Reading a nanobody against a PilZ domain, one change at a time

The target is a PilZ domain-containing protein from Nitrobacteraceae, with this sequence: MSEHRIAPRKRVFKAGTIEFGGGGIDCTVRNLSDTGAALSVESPAGIPSEFNLVVVSDQISRMCRVVWRKENRIGITFD
The starting design is a nanobody, numbered like the target straight along the chain: QVQLQESGGGLVQPGGSLRLSCAASGTSVSIHLMGWYRQAPGKERELVASIFRSGSTDYAESVEGRFTISRDNVKNTLYLQMNSLKPEDTAMYYCRDDRLNSWGQGTQVTVSS

Here is the predicted structure of the unmutated complex.
């Protein structure tokens, strides 16, 4: 869990979608900042290292890159 | 023609419990991320609990340990068990399939002080 440093993050709980060329996977969004987020997912399997994160409630559609995976959570950075 | 019908709200004293139900038709409660949202007067709607297709659950910090989301795939119904209710939980509660763009009428929960 290399993302335990004191980078500024907001605690949130929002529904999101992990979009990539072959599909979309549901997630929930936690610990959102200008530079990254933690996402809860059903399984990290089948999620590519790069994807578009969509959070409709916040009008977010941003490319991002996975920086860690653990159980049902993934950490991402925005491009 | 997806329909989600919330029920089970009511008036309850602080510390009390309620169980909300959400009967689904035109979709299944087990094929997408499902969630319960709430909206108090003058506030934005907020997600409070979610359940993934696999059955894994996730909660907002404000309700974790007090609320439990669950489902019955045979009855095609989503539930929210709400325990240790507080006045801050007073709101209209909605169930939602996040892949859909519609909201039901909701069910009112009122926790009187």
């Amino acid at each position: 869990m290399s993302e335990h440093r004191i980078a500024p993050r907001k605690r949130v709980f929002k529904a999101g979608t992990i979009e990539f060329g072959g599909g979309g996977i549901d997630c929930t969004v936690r610990n959102l900042s200008d530079t990254g987020a933690a996402l809860s997912v059903e399984s990290p399997a089948g999620i590519p290292s790069e994807f578009n994160l969509v959070v409709v409630s916040d009008q977010i559609s941003r490319m991002c890159r996975v920086v860690w995976r653990k159980e049902n959570r993934i950490g991402i950075t925005f491009d | 023609q997806v329909q989600l019908q919330e029920s089970g709200g009511g008036l309850v004293q602080p510390g009390g419990s309620l169980r909300l139900s959400c009967a689904a038709s035109g979709t299944s409660v087990s094929i997408h991320l499902m969630g319960w949202y709430r909206q108090a007067p003058g506030k934005e709607r907020e997600l409070v609990a979610s359940i993934f297709r696999s059955g894994s659950t996730d909660y907002a910090e404000s309700v974790e340990g007090r609320f439990t989301i669950s489902r019955d795939n045979v009855k095609n119904t989503l539930y929210l068990q709400m325990n240790s209710l507080k006045p801050e939980d007073t709101a209209m509660y909605y169930c939602r399939d996040d892949r859909l763009n519609s909201w039901g009428q909701g069910t009112q929960v009122t926790v009187s002080s």
All the structures here, and all the effects on binding, are estimates from computed models, and no experiment has yet tested them.

What happens if two edits go into the binder's second binding loop (CDR2), S to A at position 50 and D to H at position 58? The mutant is predicted to bind far more weakly, so the starting design stays the working design. D58 had been busy: it packed against the target's F13, hydrogen-bonded to T28 and S40, and formed a salt bridge with R30. S50 made only slight contact with F13 and T28. The model of the mutant settles on no reliable arrangement. Losing the acid that faces R30 may be part of the reason, but the pair does not separate the two edits.

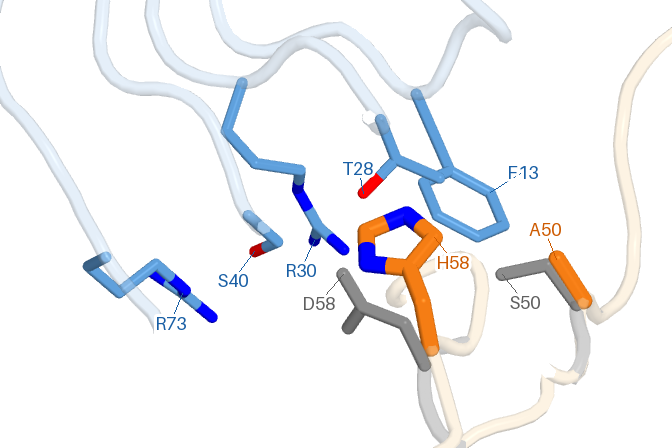
Binder edits S50A and D58H near target residues F13, T28, R30, S40 and R73, with the old side chains in gray, the new ones in orange and the target's residues in blue. Each close-up shows one of several predicted models, with close polar atoms joined by dashes; the text counts only contacts that most of the models share.

What if the same loop takes F to R at position 52 and S to N at position 54? A large predicted loss follows, and the working design is unchanged. F52 had packed on the target's C27, V41 and E42, while S54 packed on E42 and bonded to it through its backbone. With both edits, the modeled interface can no longer be trusted. A charged side chain probably suits F52's partly greasy surroundings poorly, though N54 could share the blame.

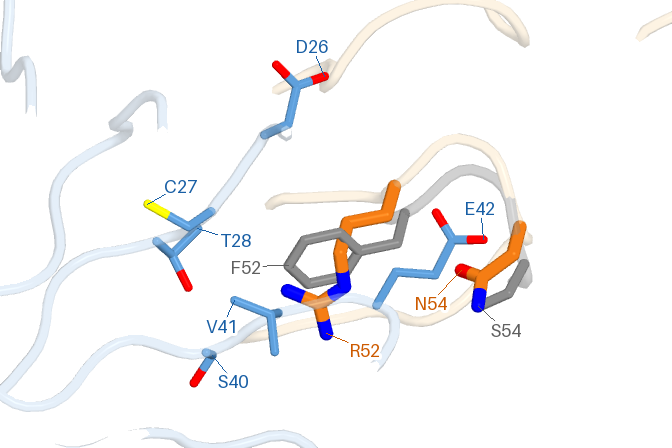
Binder edits F52R and S54N near target residues D26, C27, T28, S40, V41 and E42.

Could an aromatic ring serve at position 58? Take D to Y there, together with S to N at position 50. This mutant scores far below the working design, which stands. As with histidine, the acid that paired with the target's R30 is gone, and no dependable interface is modeled. The missing negative charge is a likely factor, but position 50 changed here too, so its share remains unknown.

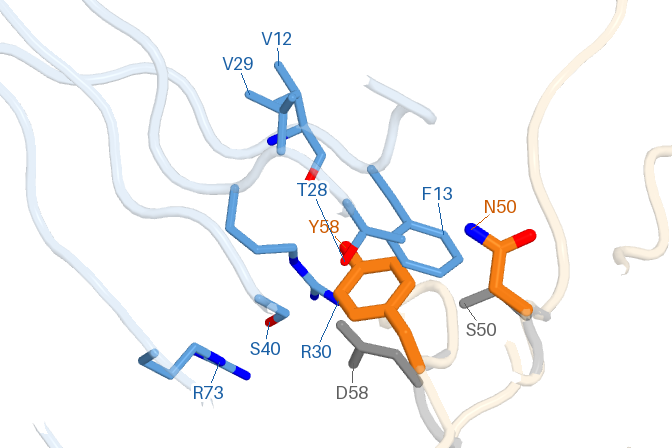
Binder edits S50N and D58Y near target residues V12, F13, T28, V29, R30, S40 and R73.

Now consider S to R at position 56 and Y to T at position 59, both still in CDR2. What do they do? The mutant is predicted to bind more tightly, and both edits are carried forward in a new working design. S56 had no steady contact with the target. R56 hydrogen-bonds to S40 and to the backbone of V41, and packs on N72. T59 keeps the backbone hydrogen bond to R30 that Y59 had made. The new contacts suggest that a long, polar arginine helps, although the edits were not tried apart.

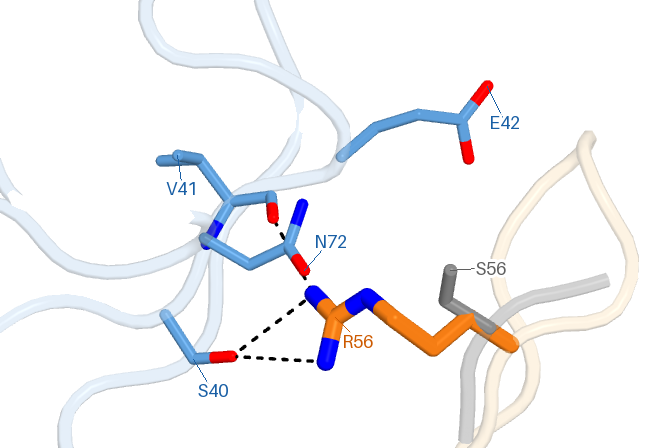
Binder edit S56R near target residues S40, V41, E42 and N72.

Suppose position 52 goes from F to E, while D to Y enters at position 98 in the third binding loop (CDR3). Does the interface hold? The pair is computed to be strongly unfavorable, and neither edit is kept. F52 had packed on C27, V41 and E42 of the target, and D98 on A15. The mutant's modeled placement is unreliable. An acid at position 52 would sit near the target's own acid, E42, a plausible source of repulsion, but Y98 may also contribute.

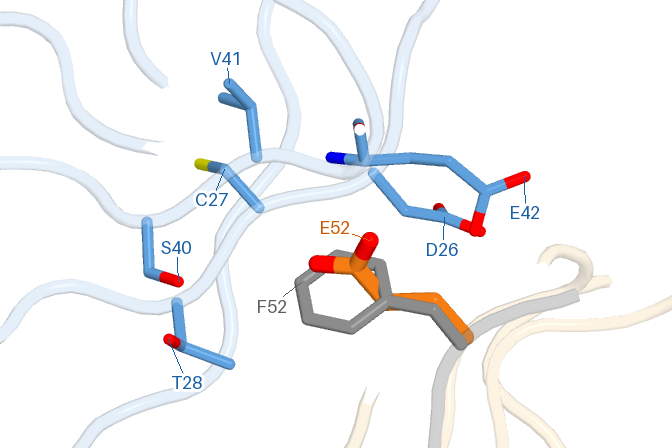
Binder edit F52E near target residues D26, C27, T28, S40, V41 and E42.

Is a greasy side chain at position 52 enough, even without a ring? Try F to L there, with S to F at position 50. The predicted loss is again large, and the working design does not move. Leucine is greasy but smaller than phenylalanine and not aromatic, which may leave the patch around C27, V41 and E42 poorly filled. The bulky F50 is an equally open suspect, since the model gives no trustworthy interface from which to judge.

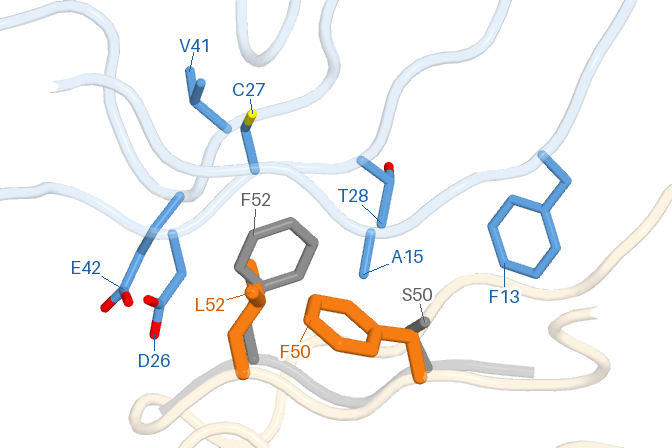
Binder edits S50F and F52L near target residues F13, A15, D26, C27, T28, V41 and E42.

What does R to Y at position 99, in CDR3, do on its own? It is predicted to be deleterious, though not drastically, so R99 stays. That arginine forms a salt bridge with the target's D26, whereas Y99 makes only slight contact with it. The backbone hydrogen bond from the binder's L33 to D26 disappears as well, and F52 packs on S40 instead of C27. Losing a positive charge beside an acid probably accounts for some of the cost.

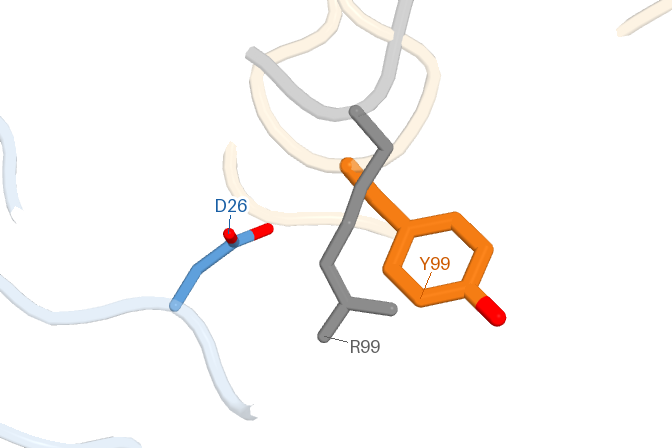
Binder edit R99Y near target residue D26.

Position 58 has an acid. Would a longer one do, D to E? The mutant scores above the working design and replaces it, so E58 is carried forward. Like D58, it packs on the target's F13 and hydrogen-bonds to T28 and S40. It also forms a salt bridge with R30, which D58 was no longer making in the working design. In exchange, T59 loses its backbone hydrogen bond to R30, and F52 packs on S40 rather than C27. The extra length, with the charge unchanged, may be what lets the acid pair with R30.

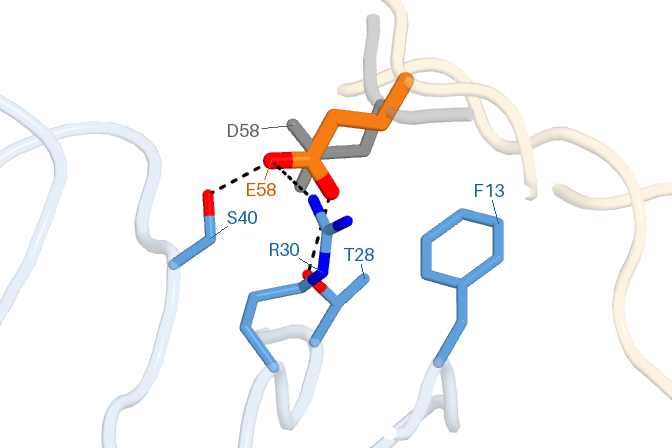
Binder edit D58E near target residues F13, T28, R30 and S40.

What if L becomes T at position 33, in the first binding loop (CDR1)? A predicted loss results, and L33 is retained. T33 keeps the backbone hydrogen bond to the target's D26 and still packs on it, but no longer packs on T28. The binder's D98 also comes close to D26, placing two negative charges near each other. Threonine is smaller and less greasy than leucine, which may explain the weaker packing.

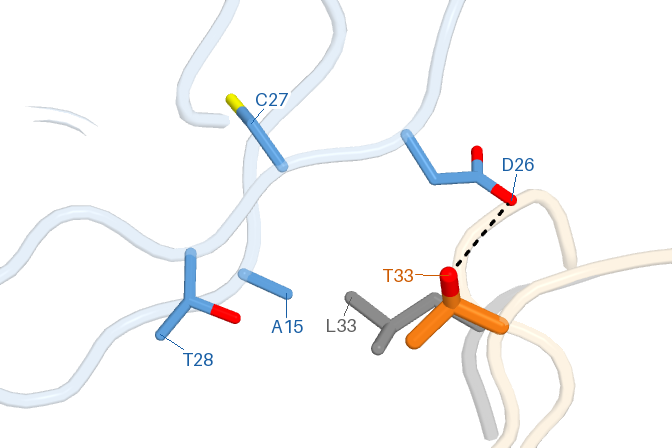
Binder edit L33T near target residues A15, D26, C27 and T28.

Can two uncharged residues work side by side in CDR3, with D to Q at position 98 and R to I at position 99? The mutant is predicted to bind far more weakly, and the working design remains. Q98 actually gains contacts, packing on the target's A15 and D26 and hydrogen-bonding to the backbone of G16. I99, however, only grazes D26, where R99 had a salt bridge, and L33 loses its backbone bond to D26. Swapping a charged side chain for a greasy one beside an acid is a likely handicap, but the edits came together.

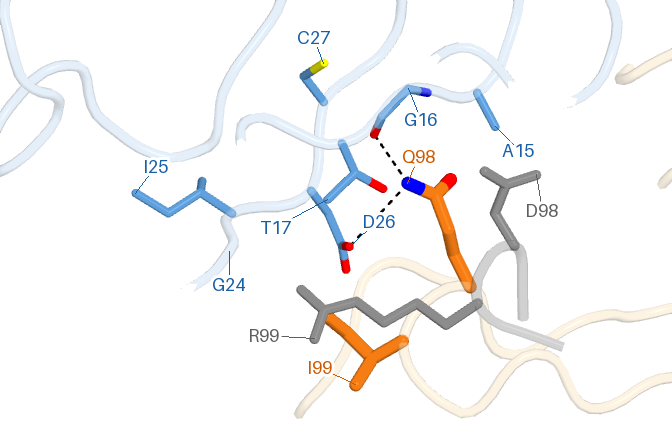
Binder edits D98Q and R99I near target residues A15, G16, T17, G24, I25, D26 and C27.

And R to L at position 99, alone? It is computed to be unfavorable, so it is dropped. The salt bridge with the target's D26 gives way to a hydrogen bond from L99's backbone. L33 packs on C27 but loses its own backbone bond to D26 and its packing on T28, and D98 no longer packs on A15. A greasy side chain cannot answer D26's charge, which probably matters here.

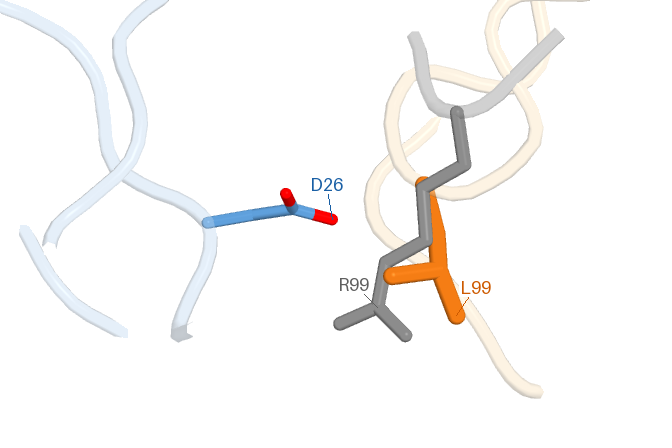
Binder edit R99L near target residue D26.

Does one more step of length help at position 98, D to E, as it did at position 58? This edit is predicted to be neutral, and it is not adopted. E98 packs on the target's A15 just as D98 did, and the only listed loss is L33's packing on T28. With the charge kept and the main contact the same, little change is unsurprising.

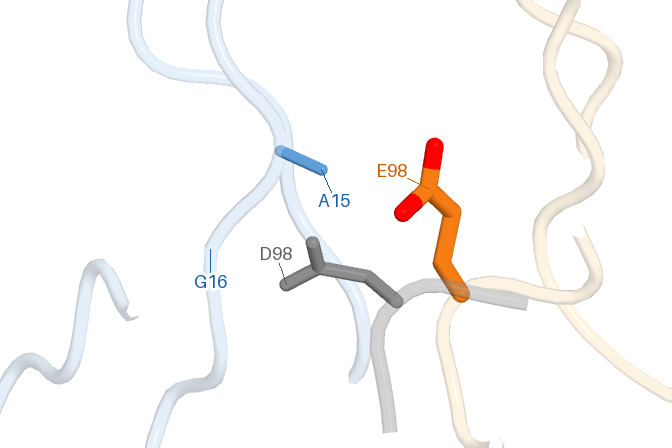
Binder edit D98E near target residues A15 and G16.

What if position 52 keeps a ring but gains a hydroxyl, F to Y, while position 99 goes from R to W? The mutant scores below the working design, which is kept. Y52 still packs on the target's S40, V41 and E42 and adds hydrogen bonds to T28 and S40. W99 holds D26 only through a backbone hydrogen bond, without R99's salt bridge. That lost charge pairing may outweigh the new bonds, yet the pair cannot show which edit is responsible.

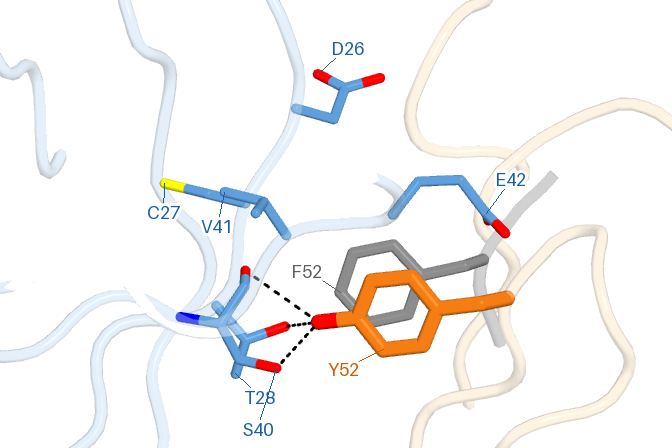
Binder edit F52Y near target residues D26, C27, T28, S40, V41 and E42.

Must position 99 be charged at all? Try R to S. The outcome is about level with the working design, so R99 stays in place. S99 has no salt bridge, but it hydrogen-bonds to the target's D26 through both backbone and side chain. L33 loses its own backbone bond to D26. The positive charge therefore seems replaceable, perhaps because a small polar side chain can still satisfy the acid.

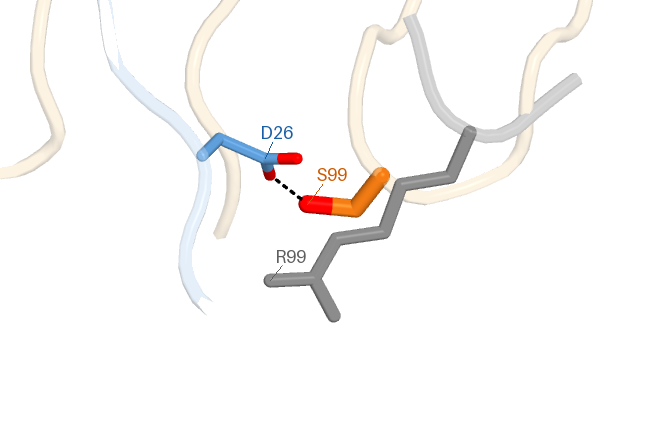
Binder edit R99S near target residue D26.

What about two greasy replacements at once, F to I at position 52 and R to L at position 99? The predicted loss is large, and the working design is untouched. L99 alone cost less than this, so I52 probably adds harm of its own. Isoleucine lacks the ring that packed on the target's S40, V41 and E42, and the model offers no reliable pose.

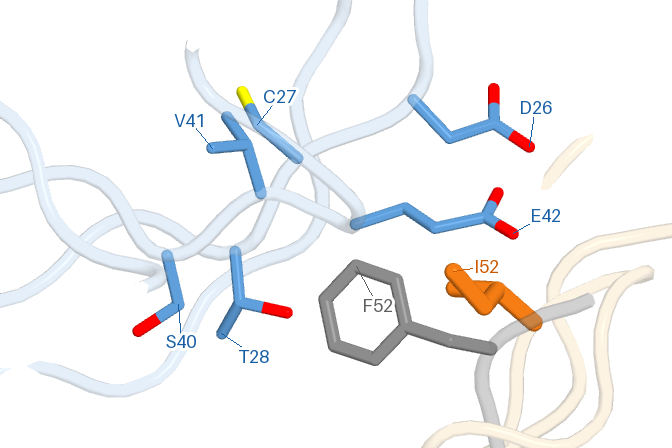
Binder edit F52I near target residues D26, C27, T28, S40, V41 and E42.

Can two neighboring rings succeed in CDR3, with D to F at position 98 and R to Y at position 99? The pair is predicted to be beneficial, and both edits enter the working design. F98 packs on the target's A15 and also on D26, while Y99 bonds to D26 through its backbone in place of the salt bridge. L33 now packs on C27. Since Y99 alone was unfavorable in an earlier background, F98 probably supplies much of the gain, though it was never tried alone.

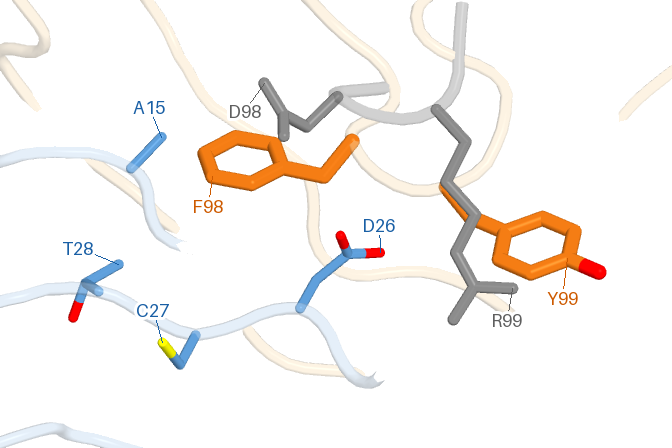
Binder edits D98F and R99Y near target residues A15, D26, C27 and T28.

Would a large ring do at position 53 in CDR2, R to W? The mutant is predicted to bind far more weakly, and R53 is kept. W53 retains both the backbone hydrogen bond to the target's E42 and the packing on it. What vanishes is the salt bridge, so the lost positive charge is the likeliest cause.

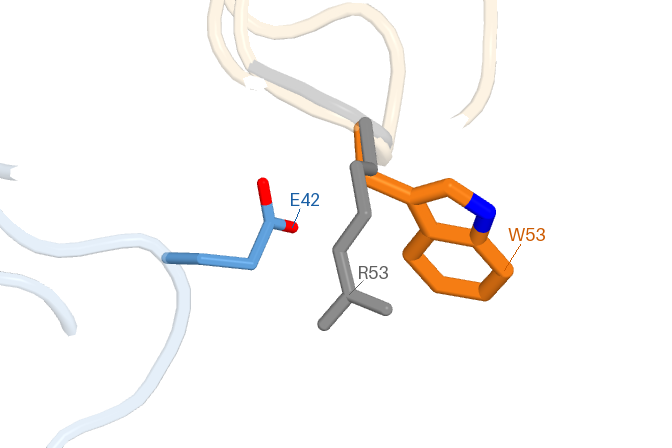
Binder edit R53W near target residue E42.

What do F to P at position 52 and T to K at position 59 do together? They bring a large predicted loss, and the working design holds. The binder is modeled in a different pose: P52 brushes the target's T17 and G24, and K59 barely reaches V56. Proline has no aromatic ring to fill the old site, but K59 may also play a part.

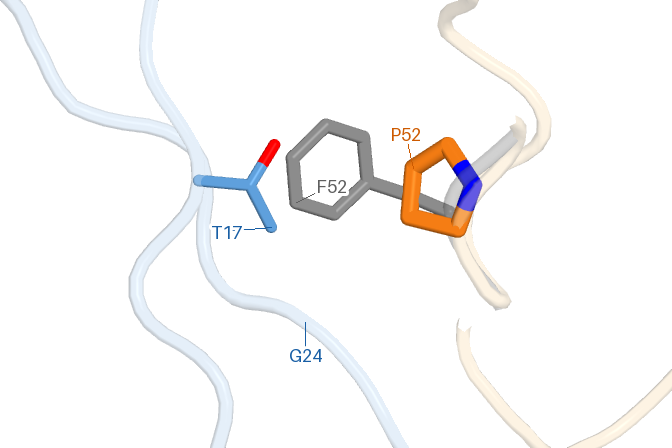
Binder edit F52P near target residues T17 and G24.

And if F52 is simply cut back to A, with nothing else changed? This single edit is computed to be highly unfavorable, and F52 remains. Its packing on the target's S40, V41 and E42 has no dependable replacement in the model. Alanine is far smaller and has no ring, so the result points to the phenylalanine side chain itself.

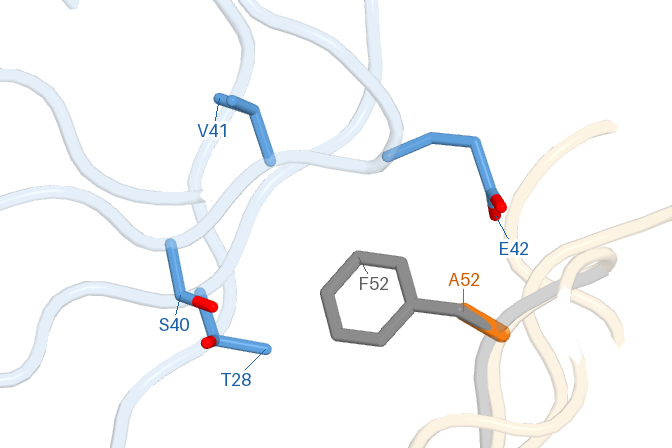
Binder edit F52A near target residues T28, S40, V41 and E42.

The best design overall therefore carries D58E and D98F, R99Y, S56R and Y59T, and its predicted gain over the start is large: QVQLQESGGGLVQPGGSLRLSCAASGTSVSIHLMGWYRQAPGKERELVASIFRSGRTETAESVEGRFTISRDNVKNTLYLQMNSLKPEDTAMYYCRDFYLNSWGQGTQVTVSS

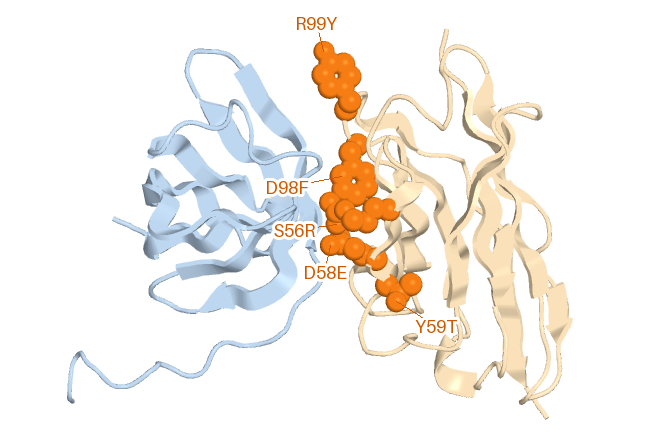
The whole final complex, with the target in pale blue, the binder in pale orange and the side chains that differ from the start as orange spheres.

What, then, does this target want from a binder? The predictions favor an aromatic side chain at position 52, packed on S40, V41 and E42: alanine alone is very costly, and every other non-aromatic replacement fared badly in company. Tyrosine is less clear, having been tried only alongside W99. Position 53 wants a positive charge for E42. Position 58 wants an acid, preferably glutamate, to pair with R30 while bonding to T28 and S40; histidine and tyrosine came with large losses, though always beside a change at position 50. Arginine at position 56 looks useful for reaching S40, V41 and N72, and leucine at position 33 is preferred over threonine beside D26.

In CDR3, phenylalanine at position 98 with tyrosine at position 99 is the favored pair. Otherwise, position 99 does well with arginine or serine facing D26, and greasy residues there are best avoided. Position 50 is a caution rather than a rule: alanine, asparagine and phenylalanine all appeared in failing pairs, so its own role is unresolved, as is that of position 54.